The target was a phosphoesterase from a Clostridia bacterium.

Target sequence: MTIVVASDSHYARAMLMNLAEEIRRRGDIDAVIHLGDMEGDAEWLRGRLTIPVYSVPGNCDMKFNAPAEVVATLGGVKVMMCHGHAQRVKYTLDPLAYRAMELGVSVALFGHTHARCLRNEGGVLLLNPGALKDGRYALIEIENGDIKMPRLLEL

Starting minibinder sequence: MTPKELFNKFSEEEREFLLAMVESLERAKDPDVSKEESAAIYKKFMEEMNDRLTAIVASLTKKEQKIYDELMQELHEAEHEERRRRKQ

Predicted structure:
């Protein structure tokens, strides 16, 4: 199972179109996760793609009636999704890491900082794809309930 | 090409559309605008503006598309600053 992780697209329609084109070109992407800023960008992807698009609101999306934190089981792996603004990721990753450990997730996905991050904290992978407005995204691959090392990519 | 040069390359109708769209989206983000009004603005954007925006961007070359995203960043920032100034 191969999943695209993107965040912080901030109305960059051209970059969203490039991402959608890359997903269609590959043909092996099973889902997209959009980590907020902006939810409208995630909805645009959802209308253009035939695969599921998961999304959470960012700090610029505070008026959407949607959960700021989502936990889902994808390919047998427990995945936490958040934008990161409520977890104060611009200051430290400790609250995010503690929350992820409390929830028993294997990976915590976040955005907000516009900075790529891939760290292991207490057996949990903390992953930030960077900002899609900058052409950055990530891939996670899940096989037999295991996460392969995520790839940090550019368009 | 600069973002300003690209903006001036659009038709007058396209420029008016882009400016109106940016104004609408920045209004939806404004803390002084109710949740209900923001939702209505966003719904209208998704239903009435989104496809036209996609068509405009799709008509551009790949090089122009990158400049387009830079232009949109500038337009959104300018509108945000104008809205903040009007509240003083």
């Amino acid at each position: 199972m191969t999943i695209v992780v993107a965040s912080d697209s901030h109305y960059a329609r051209a970059m969203l179109m490039n991402l959608a084109e890359e997903i269609r070109r590959r043909g092996d992407i099973d889902a997209v996760i959009h980590l907020g800023d902006m939810e409208g960008d995630a909805e645009w992807l959802r209308g253009r793609l035939t695969i599921p698009v998961y999304s959470v609101p960012g700090n610029c999306d505070m008026k959407f009636n949607a959960p700021a934190e989502v936990v889902a089981t994808l390919g047998g792996v427990k995945v936490m999704m958040c934008h990161g603004h409520a977890q104060r990721v611009k200051y430290t990753l400790d609250p995010l890491a503690y929350r992820a450990m409390e929830l028993g997730v294997s990976v915590a996905l976040f955005g907000h900082t516009h900075a790529r991050c891939l760290r292991n904290e207490g057996g949990v992978l903390l992953l930030n794809p960077g900002a899609l407005k900058d052409g950055r995204y990530a891939l996670i691959e899940i096989e037999n309930g295991d996460i392969k090392m995520p790839r940090l990519l550019e368009l | 090409m600069t973002p300003k040069e690209l903006f001036n390359k659009f038709s007058e109708e396209e420029r008016e559309f882009l400016l109106a769209m940016v104004e609408s989206l920045e209004r939806a983000k404004d803390p002084d605008v109710s949740k209900e009004e923001s939702a209505a603005i966003y719904k209208k954007f998704m239903e009435e503006m989104n496809d036209r925006l996609t068509a405009i961007v799709a008509s551009l070359t790949k090089k122009e598309q990158k400049i387009y995203d830079e232009l949109m960043q500038e337009l959104h920032e300018a509108e945000h600053e104008e809205r903040r100034r009007r509240k003083q």

All structures and binding effects described here were computed, not measured.

## Trial 1: position 53

The binder's Leu53, in helix 3, lay against target Arg13 and was changed by p.Leu53Gln. The variant was predicted to bind better and became the baseline. Gln53 kept the same contact, so the reason was unclear, although a polar amide may suit an arginine neighbor better than leucine does.

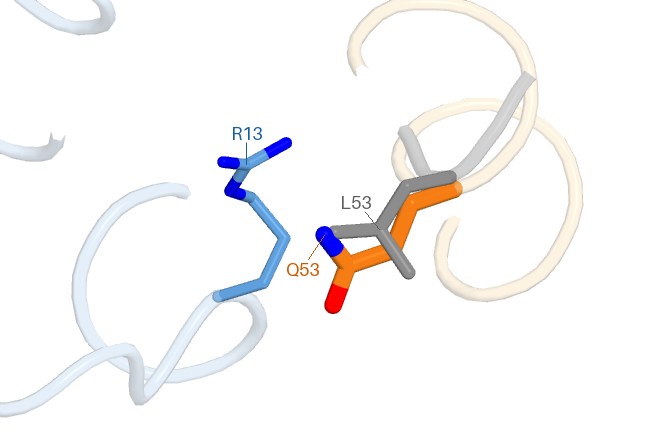
The p.Leu53Gln substitution beside target Arg13, with the old side chain gray, the new one orange and target residues blue. Only one of the repeated predictions is pictured each time, with dashes for its possible hydrogen bonds; the discussion ignores those that don't recur across predictions.

## Trial 2: positions 50 and 54

Next came p.Asn50Ser and p.Thr54Asp in helix 3. Both original residues hydrogen-bonded to target Arg13 and contacted Trp44, Thr54 through a hydrogen bond; Thr54 also touched Met17. The pair was predicted to strengthen binding and was carried forward. Ser50 still bonded to Arg13, while Asp54 retained the Trp44 and Met17 contacts and formed salt bridges with target Arg13 and Arg48. Charge pairing plausibly helped, though neither substitution was tested alone.

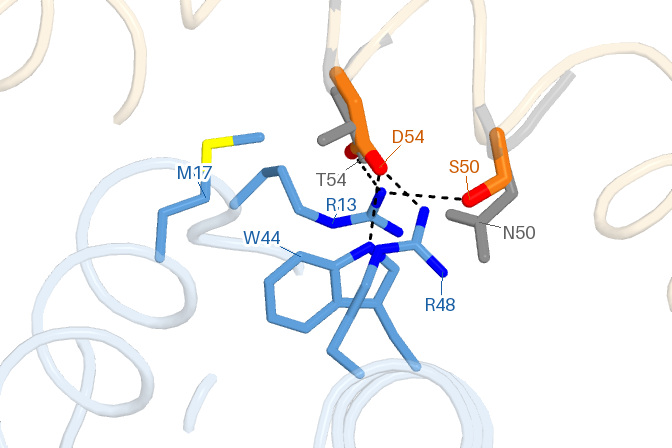
The p.Thr54Asp and p.Asn50Ser substitutions with target Arg13, Met17, Trp44 and Arg48.

## Trial 3: positions 26 and 69

This trial combined p.Glu26Met and p.Asp69Lys. Glu26, in helix 2, grazed target Tyr11; Asp69, in helix 4, nestled against target Ala12 and Ala14 and hydrogen-bonded to the backbone of Arg13, Ala14 and Met15. The variant was predicted to bind far worse, and the baseline stood. No reliable complex emerged. A carboxylate can accept bonds from backbone NH groups whereas lysine's amine cannot, making position 69 the likelier cause.

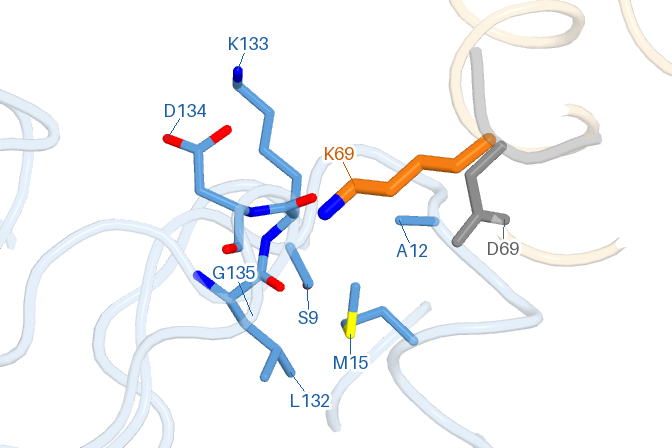
The p.Asp69Lys variant laid onto the baseline pose, with target Ser9, Ala12, Met15, Leu132, Lys133, Asp134 and Gly135.

## Trial 4: position 25

In helix 2, p.Leu25Trp replaced a leucine resting on target Tyr11. It was predicted to weaken binding and was dropped. Trp25 touched target Tyr11 and Gly40, and binder Lys29 and Ser38 gained hydrogen bonds, but Asp54 lost contact with target Met17. The bulky ring may have shifted the binder; additional contacts did not guarantee a better prediction.

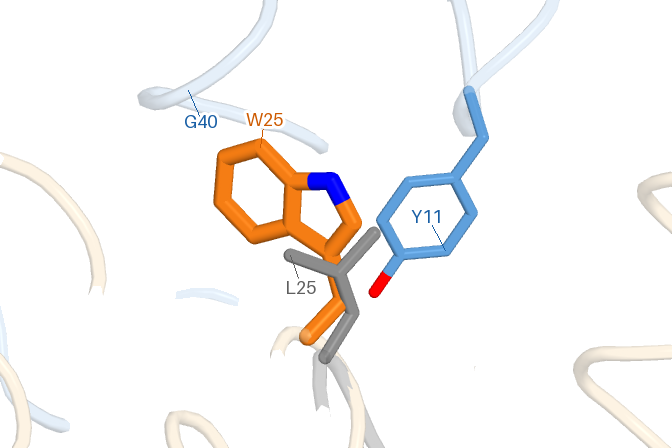
The p.Leu25Trp substitution with target Tyr11 and Gly40.

## Trial 5: positions 62 and 65

Helix 4 received p.Lys62Trp and p.Gln65Ile. Lys62 had made a salt bridge with target Glu21 and a hydrogen bond with Asn18, while Gln65 lay against target Ala14. Together the substitutions were predicted to destabilize the complex greatly and were discarded. The binder could not be placed with confidence. Tryptophan cannot supply lysine's charge, and branched isoleucine may have fitted poorly; either could have been responsible.

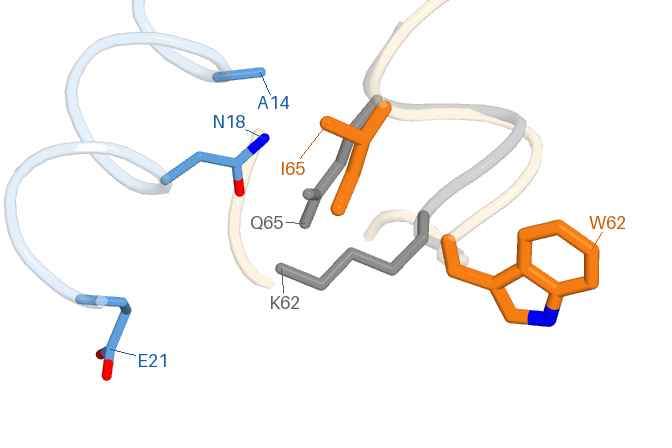
The p.Gln65Ile and p.Lys62Trp substitutions with target Ala14, Asn18 and Glu21.

## Trial 6: positions 51 and 69

The substitutions p.Asp51Leu and p.Asp69Asn neutralized two binder aspartates, the first paired with target Arg48 and the second bonded to the target backbone from Arg13 to Met15. This design was predicted to bind much worse and was not kept. Its binding arrangement was unresolved. Leucine cannot form a salt bridge, and asparagine trades an acceptor oxygen for a donor group, so both sites may have suffered.

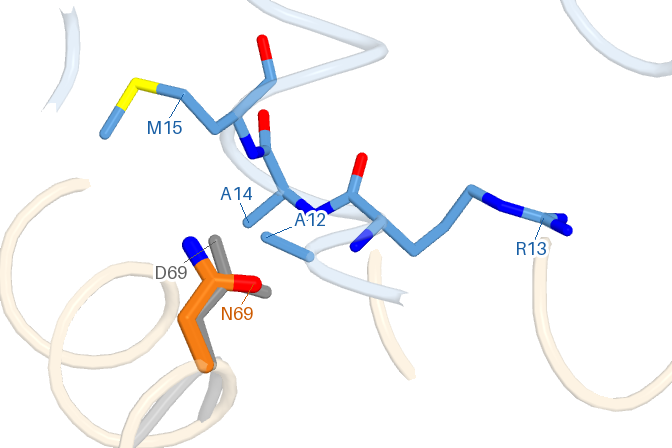
The p.Asp69Asn variant laid onto the baseline pose, with target Ala12, Arg13, Ala14 and Met15.

## Trial 7: positions 42 and 54

In helix 3, p.Tyr42Phe accompanied p.Asp54Asn. Tyr42 leaned on target Phe64, and Asp54 bridged target Arg13 and Arg48 while contacting Met17 and Trp44. The pair was predicted to weaken binding sharply, leaving the baseline unchanged. No dependable structure of the complex resulted. Because phenylalanine preserves the aromatic ring, losing the charge between the arginines seemed the more probable cause.

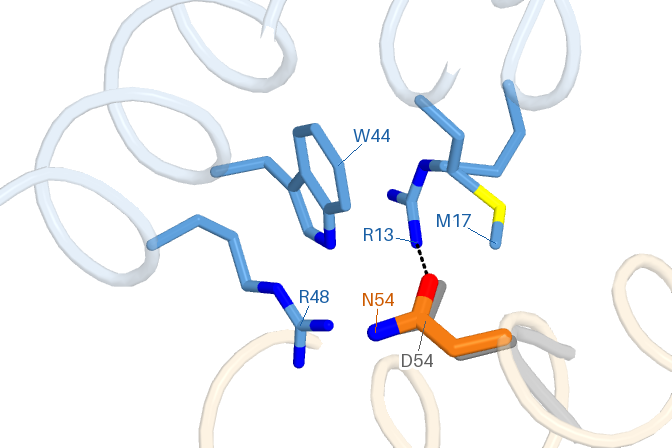
The p.Asp54Asn substitution with target Arg13, Met17, Trp44 and Arg48.

## Trial 8: positions 25 and 69

Here p.Leu25Ile, at the contact with target Tyr11, was paired with p.Asp69Asn, at the backbone hydrogen bonds to target residues 13 to 15. The variant was predicted to bind far worse and was set aside. Again the binder's placement was uncertain. A similar result with a different partner substitution pointed toward Asn69, without isolating it.

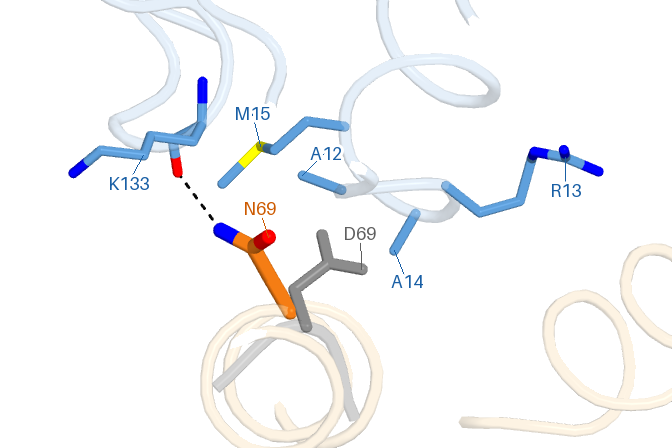
The p.Asp69Asn substitution with target Ala12, Arg13, Ala14, Met15 and Lys133.

## Trial 9: positions 28 and 33

The substitutions p.Ala28Arg and p.Val33Leu altered helix 2 and the following loop. Ala28 skimmed target Lys63, with which Val33 made a backbone hydrogen bond. They were predicted to destabilize the complex and were not adopted. Leu33 kept that bond and Arg28 only brushed target Met62. Binder Pro31 gained a backbone bond to Lys63, but Lys29 and Asp54 lost their contacts with target Met38 and Met17, respectively. Added positive charge near Lys63 may have been unfavorable.

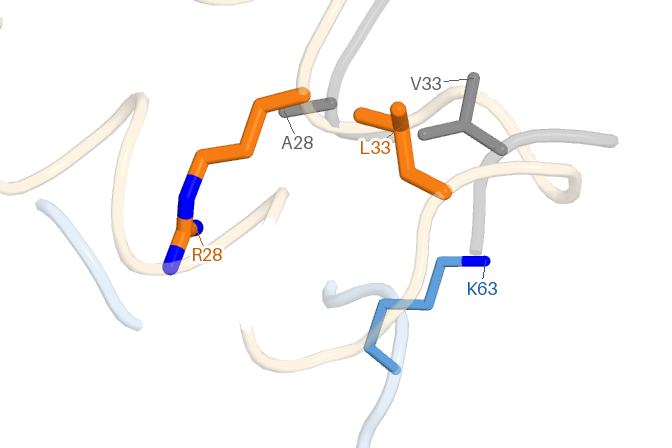
The p.Val33Leu and p.Ala28Arg substitutions with target Lys63.

## Trial 10: positions 32 and 57

This trial joined p.Asp32Asn, at a loop residue marginally touching target Lys63, with p.Val57Ala, at a helix 3 residue seated against target Arg13, Ala14 and Met17. The design was predicted to bind much worse, so the baseline remained. Asn32 had no persistent target contact, Ala57 scarcely reached Met17, and binder Asp54 lost Met17 too. Reduced nonpolar packing was a likely explanation, though weaker attraction to Lys63 could have contributed.

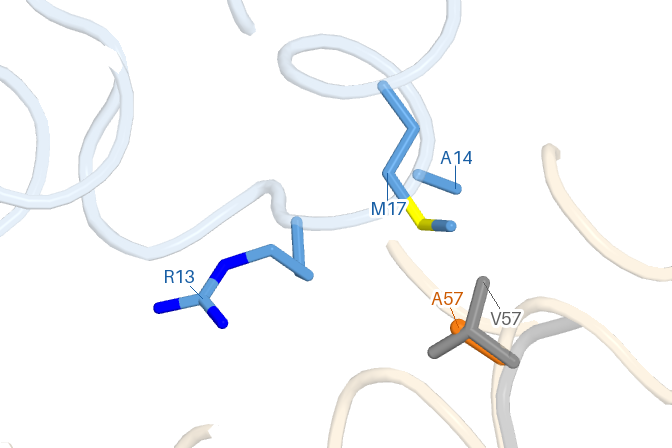
The p.Val57Ala substitution with target Arg13, Ala14 and Met17.

## Trial 11: position 69

On its own, p.Asp69Trp replaced the binder carboxylate that bonded to the backbone of target Arg13, Ala14 and Met15. It was predicted to destabilize the complex severely and was discarded. No convincing docked structure was found. This result could be assigned to position 69 itself, and with the lysine and asparagine variants it suggested that the site needed a compact, negatively charged hydrogen-bond acceptor.

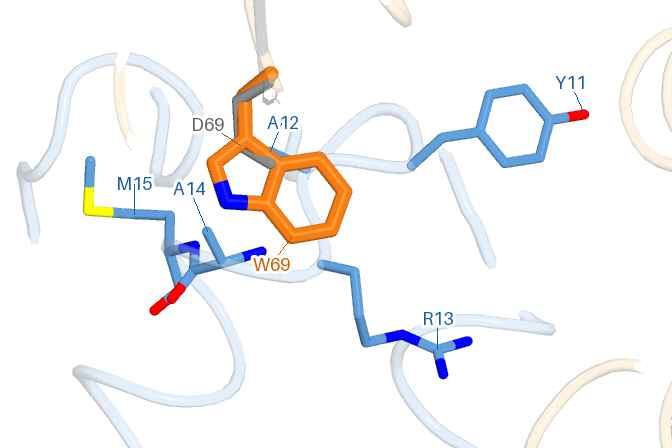
The p.Asp69Trp variant laid onto the baseline pose, with target Tyr11, Ala12, Arg13, Ala14 and Met15.

## Trial 12: positions 50 and 51

Neighbors in helix 3 were changed by p.Ser50Phe and p.Asp51Ser. Ser50 had hydrogen-bonded to target Arg13, and Asp51 had formed a salt bridge with target Arg48. The pair was predicted to weaken binding greatly and was left behind. Phe50 settled against target Trp44, while Ser51 hardly reached Arg48. The lost salt bridge, crowding by the ring, or both could account for the result.

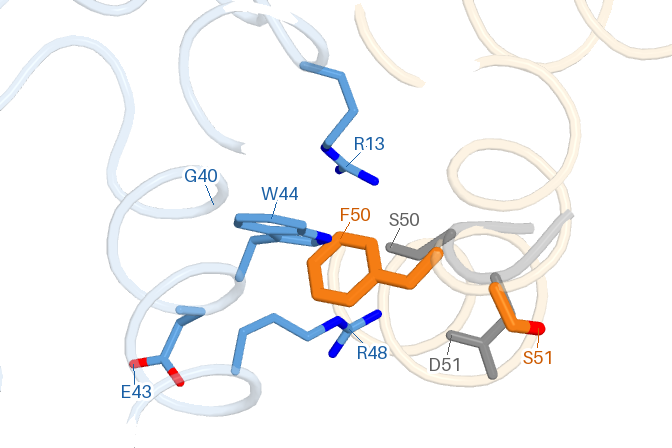
The p.Ser50Phe and p.Asp51Ser substitutions with target Arg13, Gly40, Glu43, Trp44 and Arg48.

## Trial 13: positions 28 and 35

In this trial p.Ala28Arg was combined with p.Lys35Ser in helix 3; both original residues made only glancing contact with target Lys63. The variant was predicted to bind far worse and did not replace the baseline. The new residues touched Lys63 just as lightly, so contacts did not explain the decline. Arg28, shared with trial 9, remained a suspect.

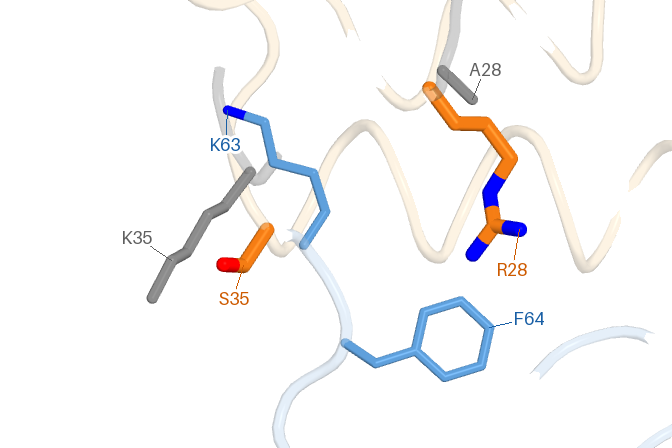
The p.Lys35Ser and p.Ala28Arg substitutions with target Lys63 and Phe64.

## Trial 14: positions 29 and 46

The next pair was p.Lys29Asn and p.Met46Lys. Lys29, in helix 2, rested against target Met38, and Met46, in helix 3, grazed target Trp44. The substitutions were predicted to stabilize the complex, and the variant became the baseline. Asn29 hydrogen-bonded to target Tyr11, Lys46 lightly touched target Glu43, and binder Pro31 met target Met62, although Gln73 lost its bond to the backbone of target His10. The new hydrogen bond or attraction between Lys46 and Glu43 may have helped, but their effects were not separated.

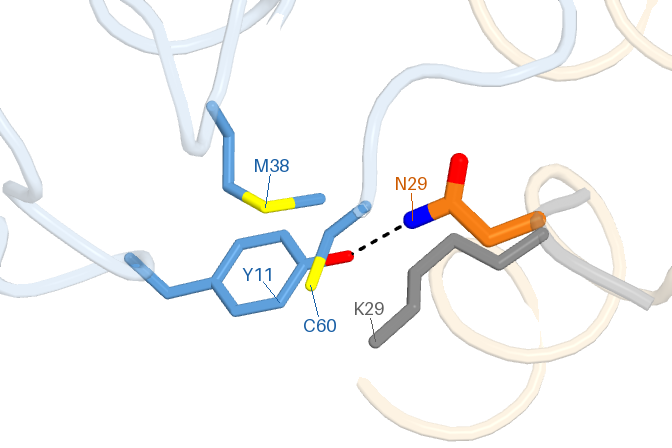
The p.Lys29Asn substitution with target Tyr11, Met38 and Cys60.

## Trial 15: position 31

The loop substitution p.Pro31Leu replaced the proline now lying against target Met62. It was predicted to leave binding about the same and was not retained. Leu31 merely brushed target Lys63, while binder Gln73 regained its bond to target His10. Either these changes offset each other or the proline contact mattered little.

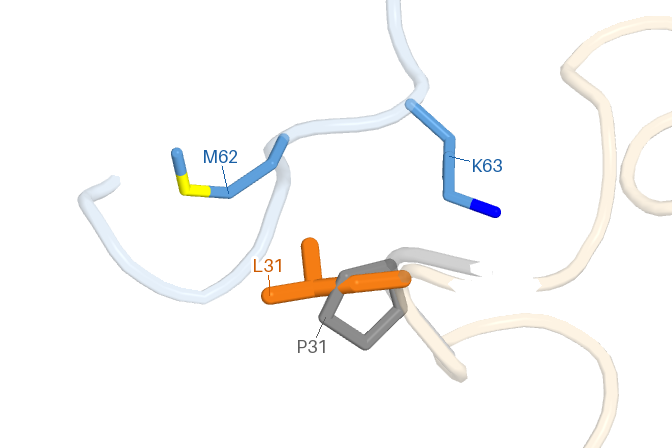
The p.Pro31Leu substitution with target Met62 and Lys63.

## Trial 16: positions 25 and 42

With p.Leu25Ala and p.Tyr42Leu, the binder side chains against target Tyr11 and Phe64, respectively, were made smaller. The variant was predicted to bind about equally well, and the baseline was kept. Both contacts faded, while binder Asn29 exchanged its Tyr11 bond for bonds to the backbone of target Cys60 and Met62. That rearrangement may have compensated, or the original contacts may have been dispensable.

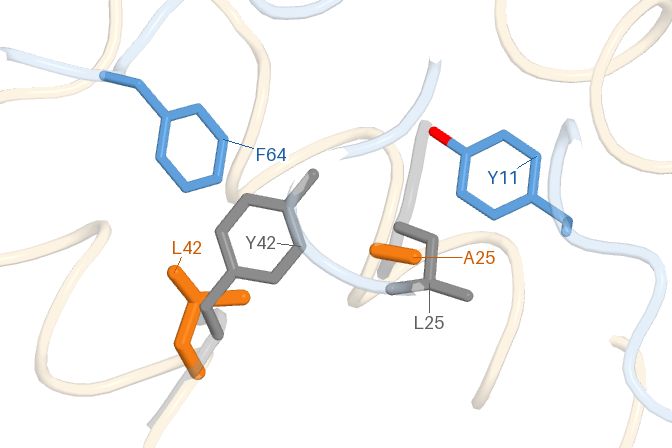
The p.Leu25Ala and p.Tyr42Leu substitutions with target Tyr11 and Phe64.

## Trial 17: positions 26 and 50

The substitutions p.Glu26Gln and p.Ser50Ala changed a residue skimming target Tyr11 and one hydrogen-bonded to target Arg13. They were predicted to leave the complex about as stable and were not carried forward. Gln26 still skimmed Tyr11, and Ala50 only grazed target Arg13, Trp44 and Arg48. The serine's bond thus appeared expendable. Binder Asp54 again lost target Met17, suggesting that this loss alone did not explain earlier declines.

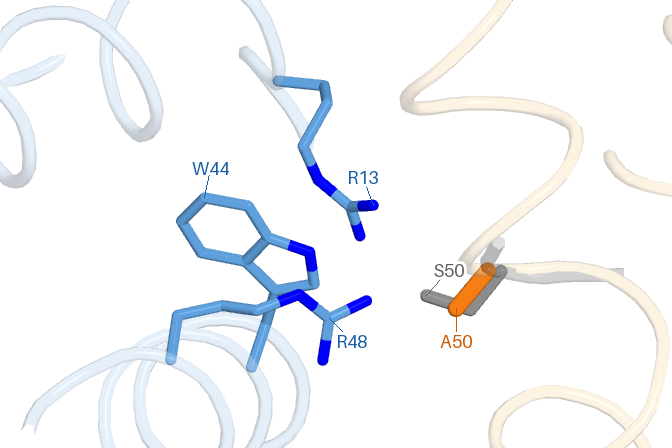
The p.Ser50Ala substitution with target Arg13, Trp44 and Arg48.

## What the predictions favored

The best design came from trial 14 and carried p.Lys29Asn, p.Met46Lys, p.Asn50Ser, p.Leu53Gln and p.Thr54Asp. It was predicted to bind far better than the starting design, with a confidently modelled interface.

Final sequence: MTPKELFNKFSEEEREFLLAMVESLERANDPDVSKEESAAIYKKFKEEMSDRQDAIVASLTKKEQKIYDELMQELHEAEHEERRRRKQ

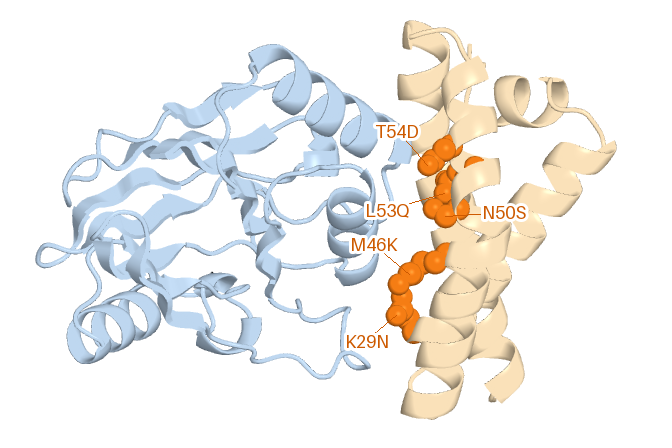
The whole final complex, with the target pale blue, the binder pale orange and side chains differing from the start shown as orange spheres.

The predictions favored a binder gripping the target around Arg13. The clearest requirement was aspartate at binder position 69, facing the backbone of target residues 13 to 15. Paired substitutions also supported acidic residues at 54 and 51 against target Arg13 and Arg48, and valine's nonpolar bulk at 57 against target Ala14 and Met17. They likewise argued for retaining binder Lys62 opposite target Glu21 and Gln65 beside Ala14.

At binder position 53, glutamine was preferred to leucine, and small side chains suited position 50. Asparagine at 29, near target Tyr11, and lysine at 46, near target Glu43, were favored as a pair. Positions 25, 26, 31 and 42 tolerated some change.

The predictions argued against neutralizing or reversing the interface aspartates, shrinking Val57, and placing tryptophan at 25 or 69. Less certainly, they disfavored a large ring at 50 and arginine at 28, near target Lys63.